Minibinder mutants against a Microgenomates HMA domain-containing protein

The target is an HMA domain-containing protein from the Microgenomates group.

Target sequence: MKTGRAEAEGADAEANSMSEPHIQTVRISGITCGACVRLITRKLSQMEEVDAVVSVDLNGLVHAAVNKTCTEEDFEQALTGTLYTVESIQ

Starting binder sequence: SERAEARRILRTALRLYREVKRRSRSPEGLRVIDEFLEYAKKDMEYLKIFFAITQEAAEAGDAEMERVIAANVPFLRRKIAEARQ

Predicted complex (target, then binder):
Amino acid sequence: MKTGRAEAEGADAEANSMSEPHIQTVRISGITCGACVRLITRKLSQMEEVDAVVSVDLNGLVHAAVNKTCTEEDFEQALTGTLYTVESIQ
Amino acid sequence: SERAEARRILRTALRLYREVKRRSRSPEGLRVIDEFLEYAKKDMEYLKIFFAITQEAAEAGDAEMERVIAANVPFLRRKIAEARQ
């Protein structure tokens, strides 16, 4: 097994909480129409970490039901080839 | 530059659109998209809309592609009308 340092305890706690199903709220730039909503929904739904895209609104907020916490880079990779970019995760 | 970015977006979108046109059996839908494209060549907001619709359609299987086209026709007609003002 790895080291028994306090860092290992912190890492275990973080990994455990990041593995729980939850909602992530992501702000995405460029959402202007229904086609944008459908395309973003499809791209994010293809992520293994995403169980469902709960909502995409015209203000740029996306609510994703995830089975594992995703980073901004994870969401950006899913949007590769599109014109949309991740601004932030709340 | 914004002009260079627009040309890149348009080039990619047109490549995708050629595939959609070859596959589609929706002459009215394609006519509306063709008309919208003329405005998309002149306006970045319209260009982004054209790209998004074309990308969704091109990436879909044939039956779903036809549904994507049909679903967007009313919206595109409204945008065309807005652009003509």
């Amino acid at each position: 097994m790895k080291t028994g340092r306090a860092e290992a305890e912190g890492a275990d706690a973080e990994a455990n909480s990041m593995s729980e199903p939850h909602i992530q709220t992501v702000r995405i730039s460029g959402i202007t129409c229904g086609a944008c909503v459908r395309l973003i929904t499809r791209k994010l739904s293809q992520m293994e970490e995403v169980d469902a895209v709960v909502s995409v609104d015209l203000n740029g907020l996306v609510h994703a039901a995830v089975n594992k916490t995703c980073t901004e880079e994870d969401f950006e990779q899913a949007l590769t080839g599109t014109l949309y970019t991740v601004e932030s995760i709340q | 530059s914004e002009r260079a970015e627009a040309r890149r977006i348009l080039r990619t979108a047109l490549r995708l659109y050629r595939e959609v046109k070859r596959r589609s059996r929706s002459p009215e839908g394609l006519r509306v998209i063709d008309e919208f494209l003329e405005y998309a060549k002149k306006d970045m907001e319209y260009l982004k809309i054209f790209f998004a619709i074309t990308q969704e359609a091109a990436e879909a299987g044939d039956a779903e592609m036809e549904r994507v086209i049909a679903a967007n026709v009313p919206f595109l007609r409204r945008k065309i009308a807005e652009a003509r003002q």

All structures and binding outcomes here are computed predictions, not measurements.

The first mutant is E56D, in binder helix 3. The starting design has no reliable placement on the target, so E56 has no contacts to assign. The edit is predicted to strengthen binding and becomes the running best. D56 rests against target R38 and L39 and forms salt bridges with R38 and R42. The shorter side chain probably holds the same negative charge in a better position for these arginines.

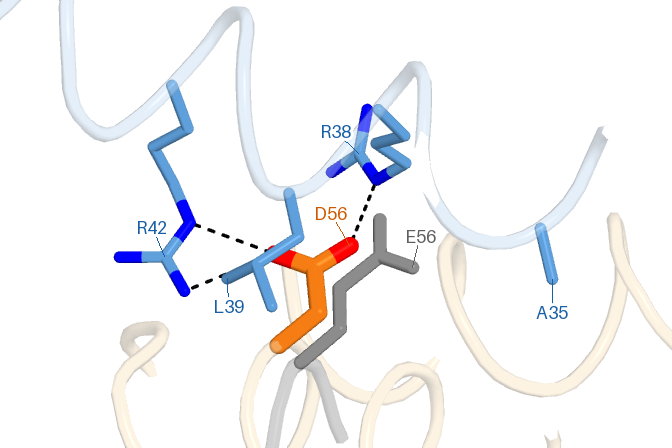
E56D with target R38, L39 and R42, showing the old side chain in gray, the new one in orange and target residues in blue. These views use one predicted model apiece and draw its polar contacts as dashes; the discussion ignores those that don't recur across predictions.

N72D changes a helix 4 asparagine that grazes target A35. Predicted binding is greatly improved, and the edit is kept. D72 forms a salt bridge with target R38, while binder D56 stops packing against R38 and L39 and binder E59 loses a bridge to target R42. Aspartate is nearly the same size as asparagine, so the gain likely comes from placing a charge beside R38.

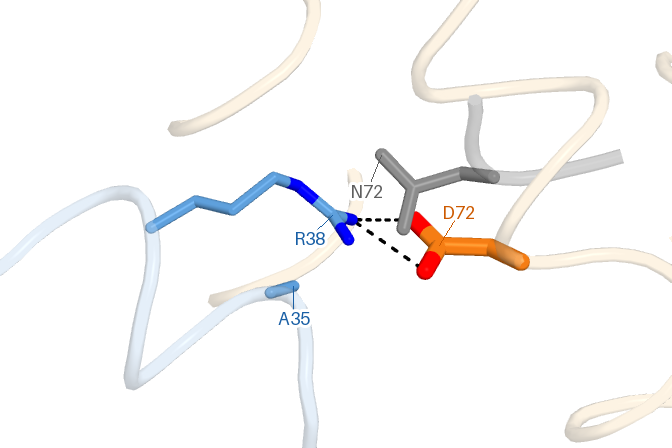
N72D with target A35 and R38.

Q55I+E59M+D72P+F75L spans helices 3 and 4. Q55 lies against target L39 and T82 and hydrogen bonds to the G81 backbone, E59 and D72 pair with target K43 and R38 respectively, and F75 touches target C33. The mutant is predicted to destabilize the complex severely and is dropped. No dependable pose remains. Lost polar contacts and a proline within a helix are both plausible causes.

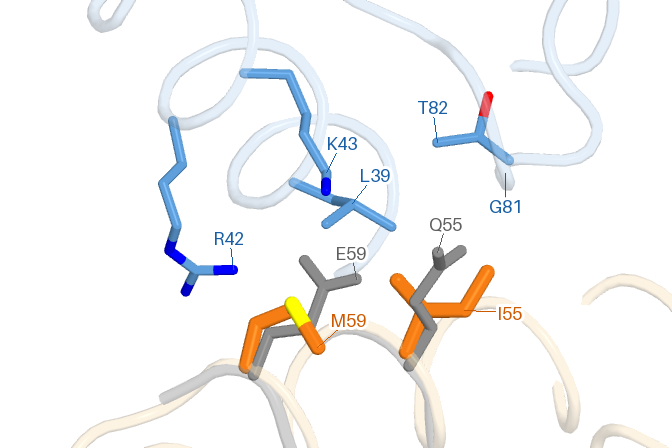
Q55I and E59M, overlaid on the earlier design's pose, with target L39, K43, G81 and T82.

A52F replaces a helix 3 alanine in light contact with target C33, A35, C36, L39 and Y84. It is expected to reduce affinity, so A52 stays. F52 packs against target C36, L83 and Y84, but binder I53 loses contact with target A35. The ring may hold the helix off a surface that alanine lets it approach.

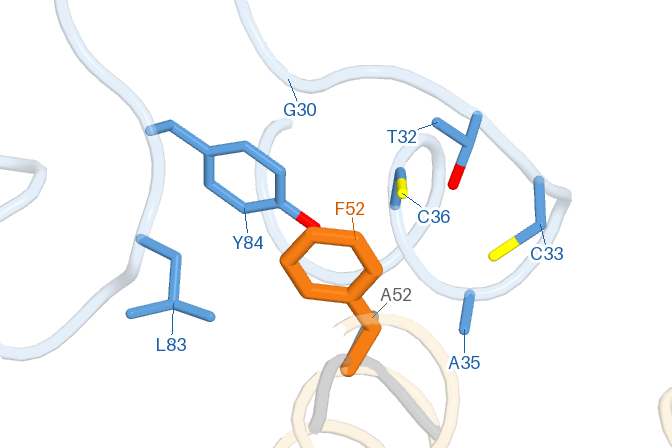
A52F with target C33, A35, C36, L83 and Y84.

V68Q alters a helix 4 valine that leans on target R38. The predicted effect is negative, and the edit is set aside. Q68 still meets R38, and binder E59 gains a salt bridge with target R42. These contacts do not explain the decline, though a longer, flexible side chain may cost more to hold in place.

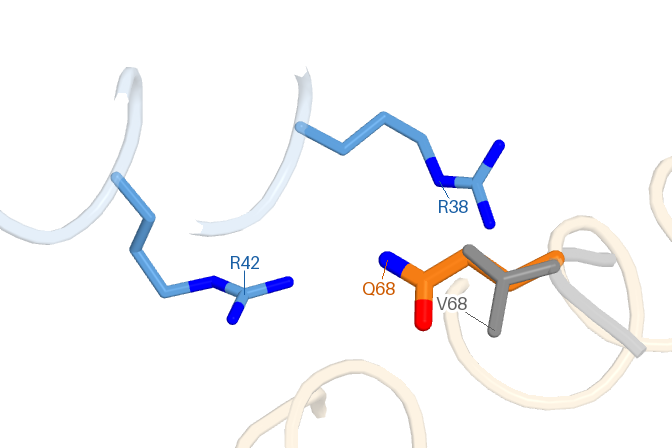
V68Q with target R38 and R42.

K48R exchanges a helix 3 lysine that lies against target L83. Predicted binding is essentially unchanged, and the running best keeps K48. R48 makes the same contact, presumably because either side chain can offer its hydrocarbon stem to the leucine.

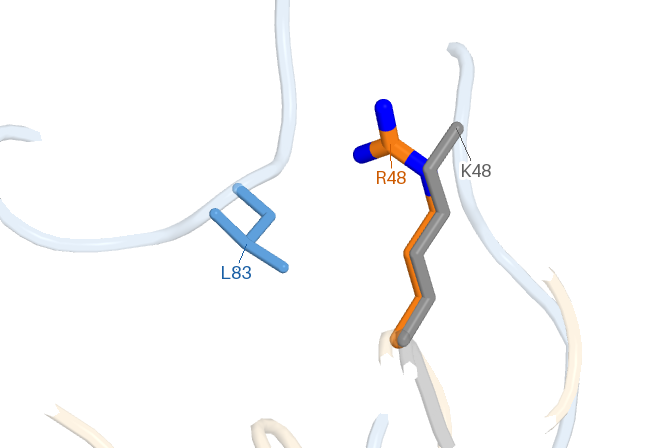
K48R with target L83.

D72W replaces the helix 4 aspartate paired with target R38. This is predicted to weaken binding sharply, and D72 is retained. The binder no longer has a reliable placement. Tryptophan removes the charge and adds considerable bulk, and either could disrupt the fit beside R38.

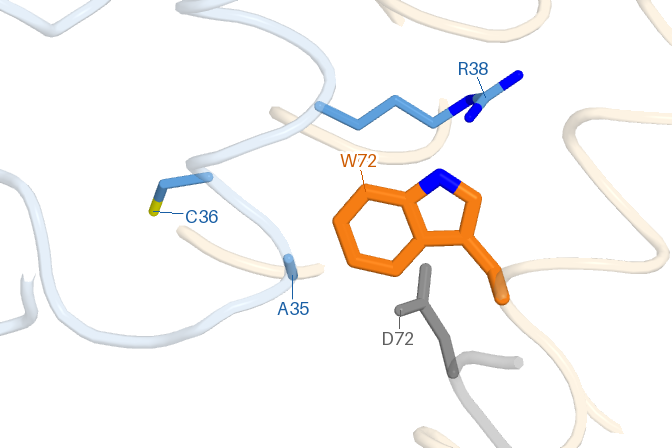
D72W with target A35, C36 and R38.

F51Y+Q55F+E59Y+F75P edits helices 3 and 4, where F51 touches target L83, Q55 meets target L39, G81 and T82, E59 pairs with target K43, and F75 rests on target C33. Predicted binding is greatly reduced, and the mutant is discarded. Without a trustworthy pose, new contacts cannot be read. Aromatic rings may fit poorly in place of Q55 and E59, and proline may distort helix 4.

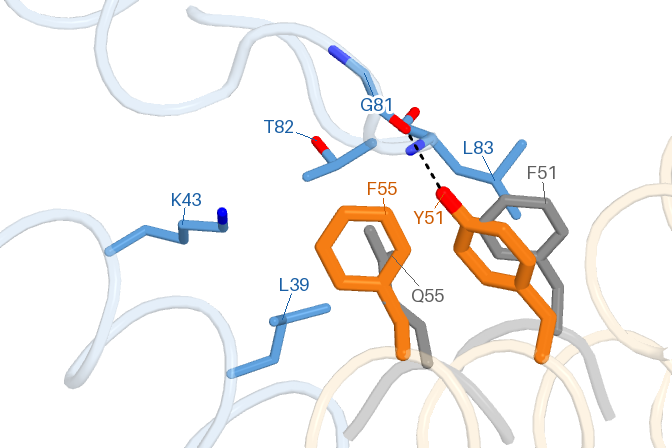
Q55F and F51Y with target L39, G81, T82 and L83.

Next is A52F+I53N+Q55V+D72E. In helix 3, A52 brushes the surface around target C36, I53 sits on target A35, and Q55 meets target L39, G81 and T82. In helix 4, D72 bridges to target R38. The set is expected to reduce affinity substantially and is not kept. The binder finds no convincing position. A52F is already unfavorable alone, and the larger loss suggests that the other edits together add to the cost.

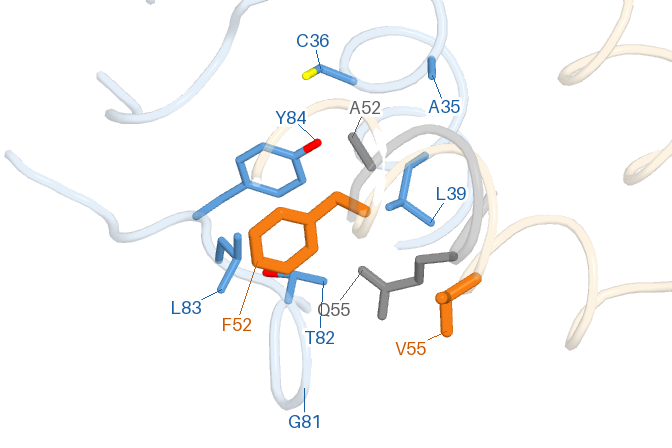
A52F and Q55V, overlaid on the earlier design's pose, with target C36, L39, T82 and Y84.

K48H+F51L+Q55M+D56E runs along helix 3. K48 and F51 touch target L83, Q55 meets target L39, G81 and T82, and D56 contacts target A35 while bridging to R38 and R42. The predicted effect is strongly negative, so the running best stands. The pose becomes uncertain. Undoing E56D and removing the Q55 amide may both contribute, but this mutant isolates neither.

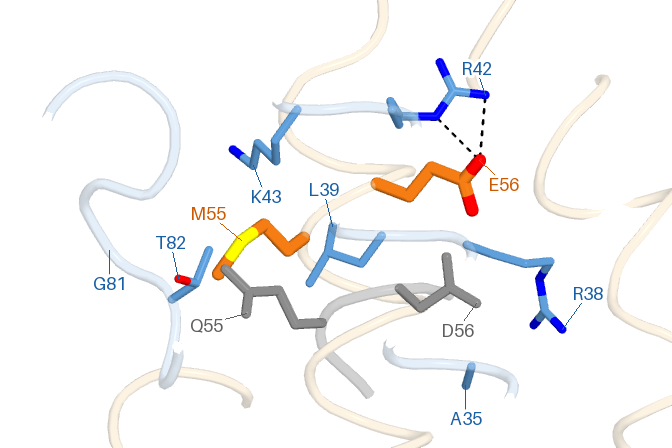
Q55M and D56E with target R38, L39, R42 and G81.

A4E+R15E+F51R+A81E changes F51, which touches target L83, along with positions in helices 1 and 4 that have no lasting target contact. Predicted binding stays about the same, and the edits are not carried forward. R51 keeps the L83 contact and adds a hydrogen bond to the target G81 backbone, while the glutamates stay clear of the target. An aromatic ring therefore seems dispensable at position 51.

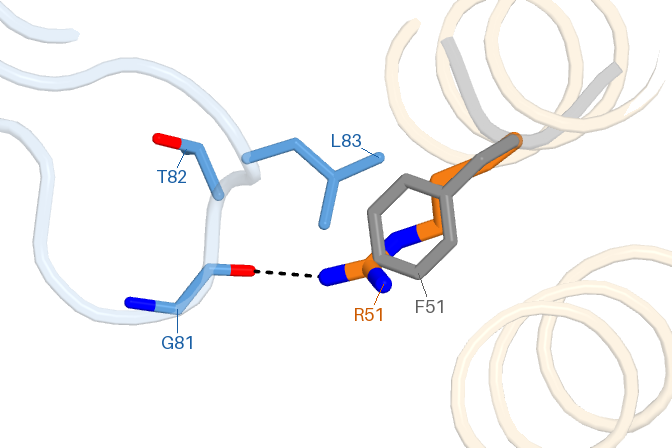
F51R with target G81, T82 and L83.

R18E+K41V+F51R+R67E again replaces F51 beside target L83, now with residues in helices 1, 2 and 4 that make no persistent contact. This combination is predicted to weaken binding greatly and is dropped. R51 again meets target G81 and L83, and binder E59 gains a bridge to target R42, so the contacts do not account for the loss. The other edits all remove positive charges and may disturb the binder's own fold.

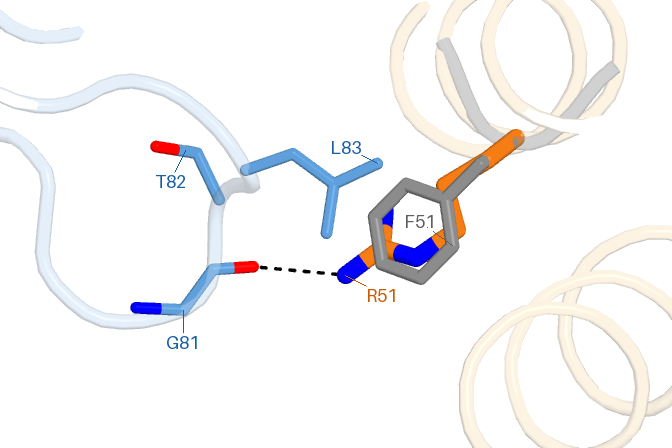
F51R beside target G81, T82 and L83.

I33M+F51K+A60V+V68N is spread across the binder. I33 in helix 2 has no lasting contact, F51 touches target L83, loop residue A60 grazes target R42, and V68 leans on target R38. The mutant is expected to enhance affinity, and all four edits enter the running best. K51 keeps the L83 contact and hydrogen bonds to the target G81 backbone, V60 packs against R42, N68 stays on R38, and M33 remains off the interface. Binder D56 gains packing with R38 and binder E59 a bridge to R42, while Q55 loses target T82. A closer fit around the arginines may be responsible, but no single edit can be credited.

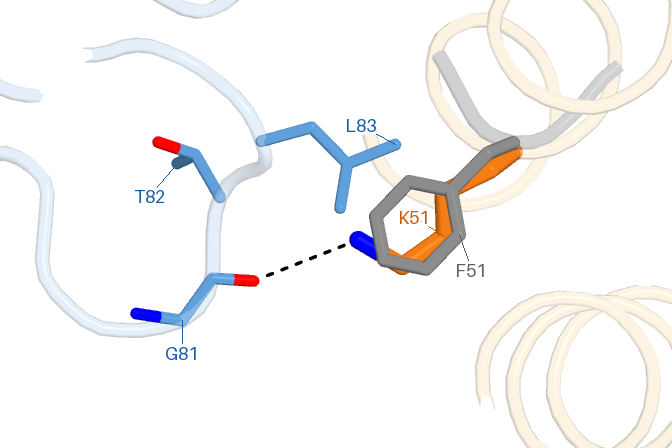
F51K with target G81, T82 and L83.

L16Y changes a helix 1 leucine that does not consistently reach the target. The predicted effect is neutral, and L16 stays. Y16 also remains off the interface, which probably explains the result, although binder D56 stops packing against target R38.

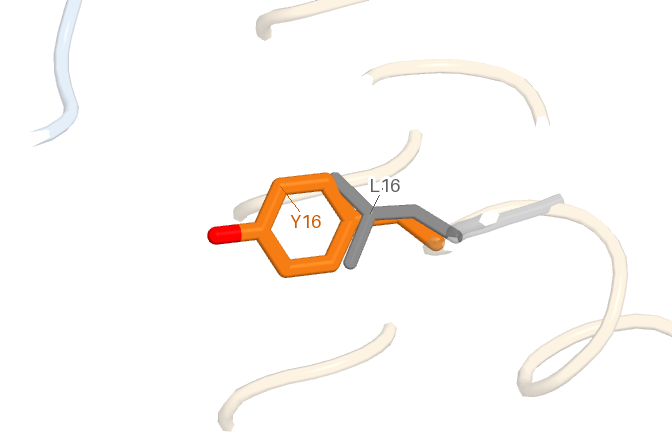
L16Y, with no target residue near enough to draw.

In E45D+V60I+A71S+D72Y, helix 3 residue E45 starts with no lasting contact and V60 rests on target R42, while in helix 4 A71 grazes target R38 and D72 pairs with it. The mutant is predicted to destabilize the complex greatly and is rejected. D45 stays clear and I60 still touches R42. S71 and Y72 hydrogen bond to R38, and Y72 packs against target A35 and R38, but the salt bridges to R38 from binder positions 56 and 72 are gone. Neutral hydrogen bonds appear to be a poor substitute for that charge pairing.

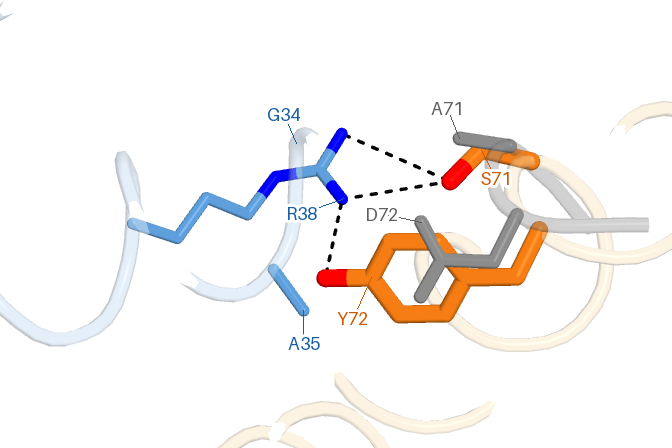
D72Y and A71S with target G34, A35 and R38.

N68E replaces the helix 4 asparagine lying against target R38. Predicted binding is reduced, so N68 remains. E68 keeps the packing and adds a salt bridge to R38, while binder D56 loses its packing there. With D56 and D72 already serving this arginine, another acid may crowd them. Glutamine also fares poorly here, which points to length as a shared problem.

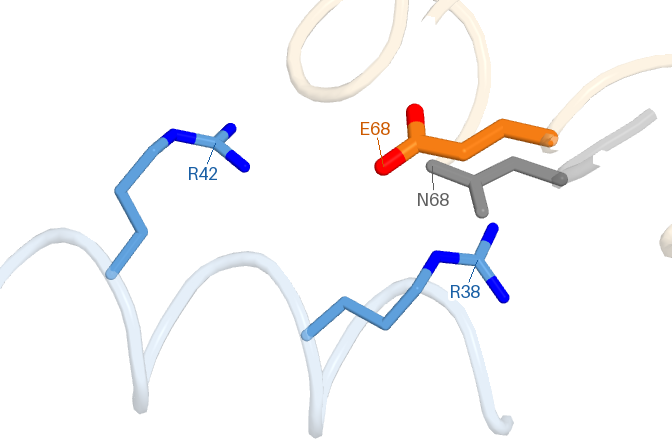
N68E with target R38 and R42.

D56E lengthens the helix 3 aspartate that packs against target R38, bridges to R38 and R42, and makes a backbone hydrogen bond with R42. The edit is predicted to weaken binding and is not kept. E56 packs against target R38 and L39 and retains the R38 bridge, but loses its links to R42. As in the first mutant, the shorter acid seems better placed to engage both arginines.

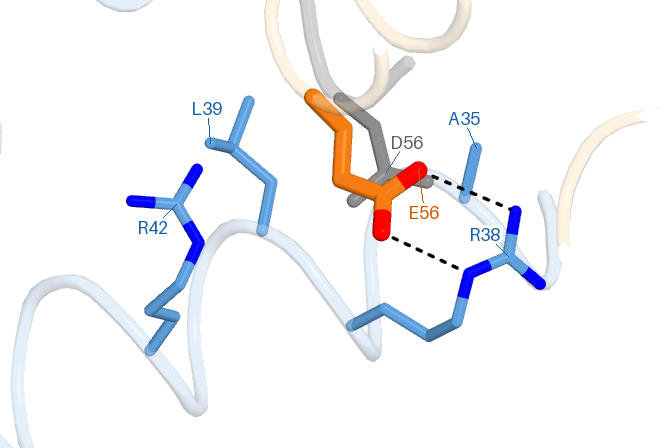
D56E with target R38, L39 and R42.

E45L changes a helix 3 glutamate with no persistent target contact. Predicted binding is about the same, and the running best is retained. L45 reaches target T32, but this added packing apparently contributes little.

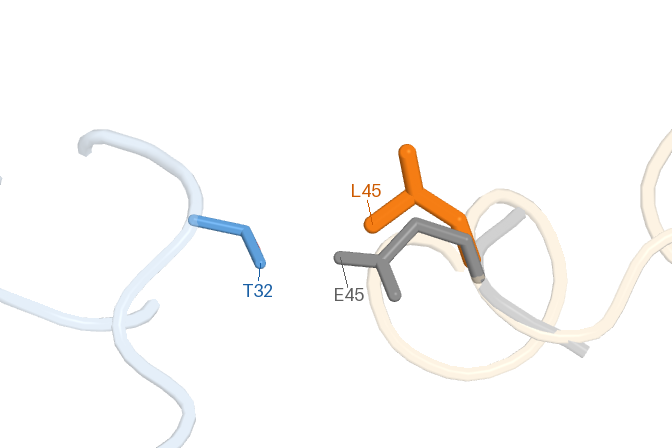
E45L with target T32.

The best design overall is I33M+F51K+E56D+A60V+V68N+N72D. Its predicted binding is greatly improved over the start, and its interface is modelled with confidence.

Final binder sequence: SERAEARRILRTALRLYREVKRRSRSPEGLRVMDEFLEYAKKDMEYLKIFKAITQDAAEVGDAEMERNIAADVPFLRRKIAEARQ

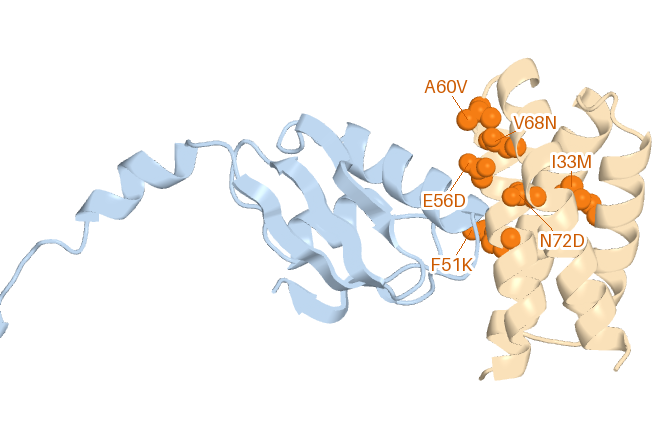
The final complex, with the target in pale blue, the binder in pale orange and side chains that differ from the start as orange spheres.

The predictions favor a binder that meets the target's basic helix with well-placed acids. The clearest preferences are aspartate at binder position 72, facing target R38, and aspartate at 56, bridging target R38 and R42. Binder E59 extends this pairing to target R42 and K43, while compact V60 and N68 pack against the arginines.

Around this charged centre, the favored design sets binder I53 on target A35, F75 on target C33, and I9, K48 and K51 on target L83. Binder Q55 covers target L39, and both Q55 and K51 hydrogen bond to the target G81 backbone. Most of these roles rest on modelled contacts and combined edits, so they are less certain. Position 48 accepts lysine or arginine.

The predictions disfavor an aromatic ring at binder position 52 or 72, glutamate at 56, and glutamine or glutamate at 68. Proline in helix 4 and replacements of Q55 appear only in combinations with large predicted losses. An added contact is not enough by itself, and is best judged by whether the neighboring contacts survive.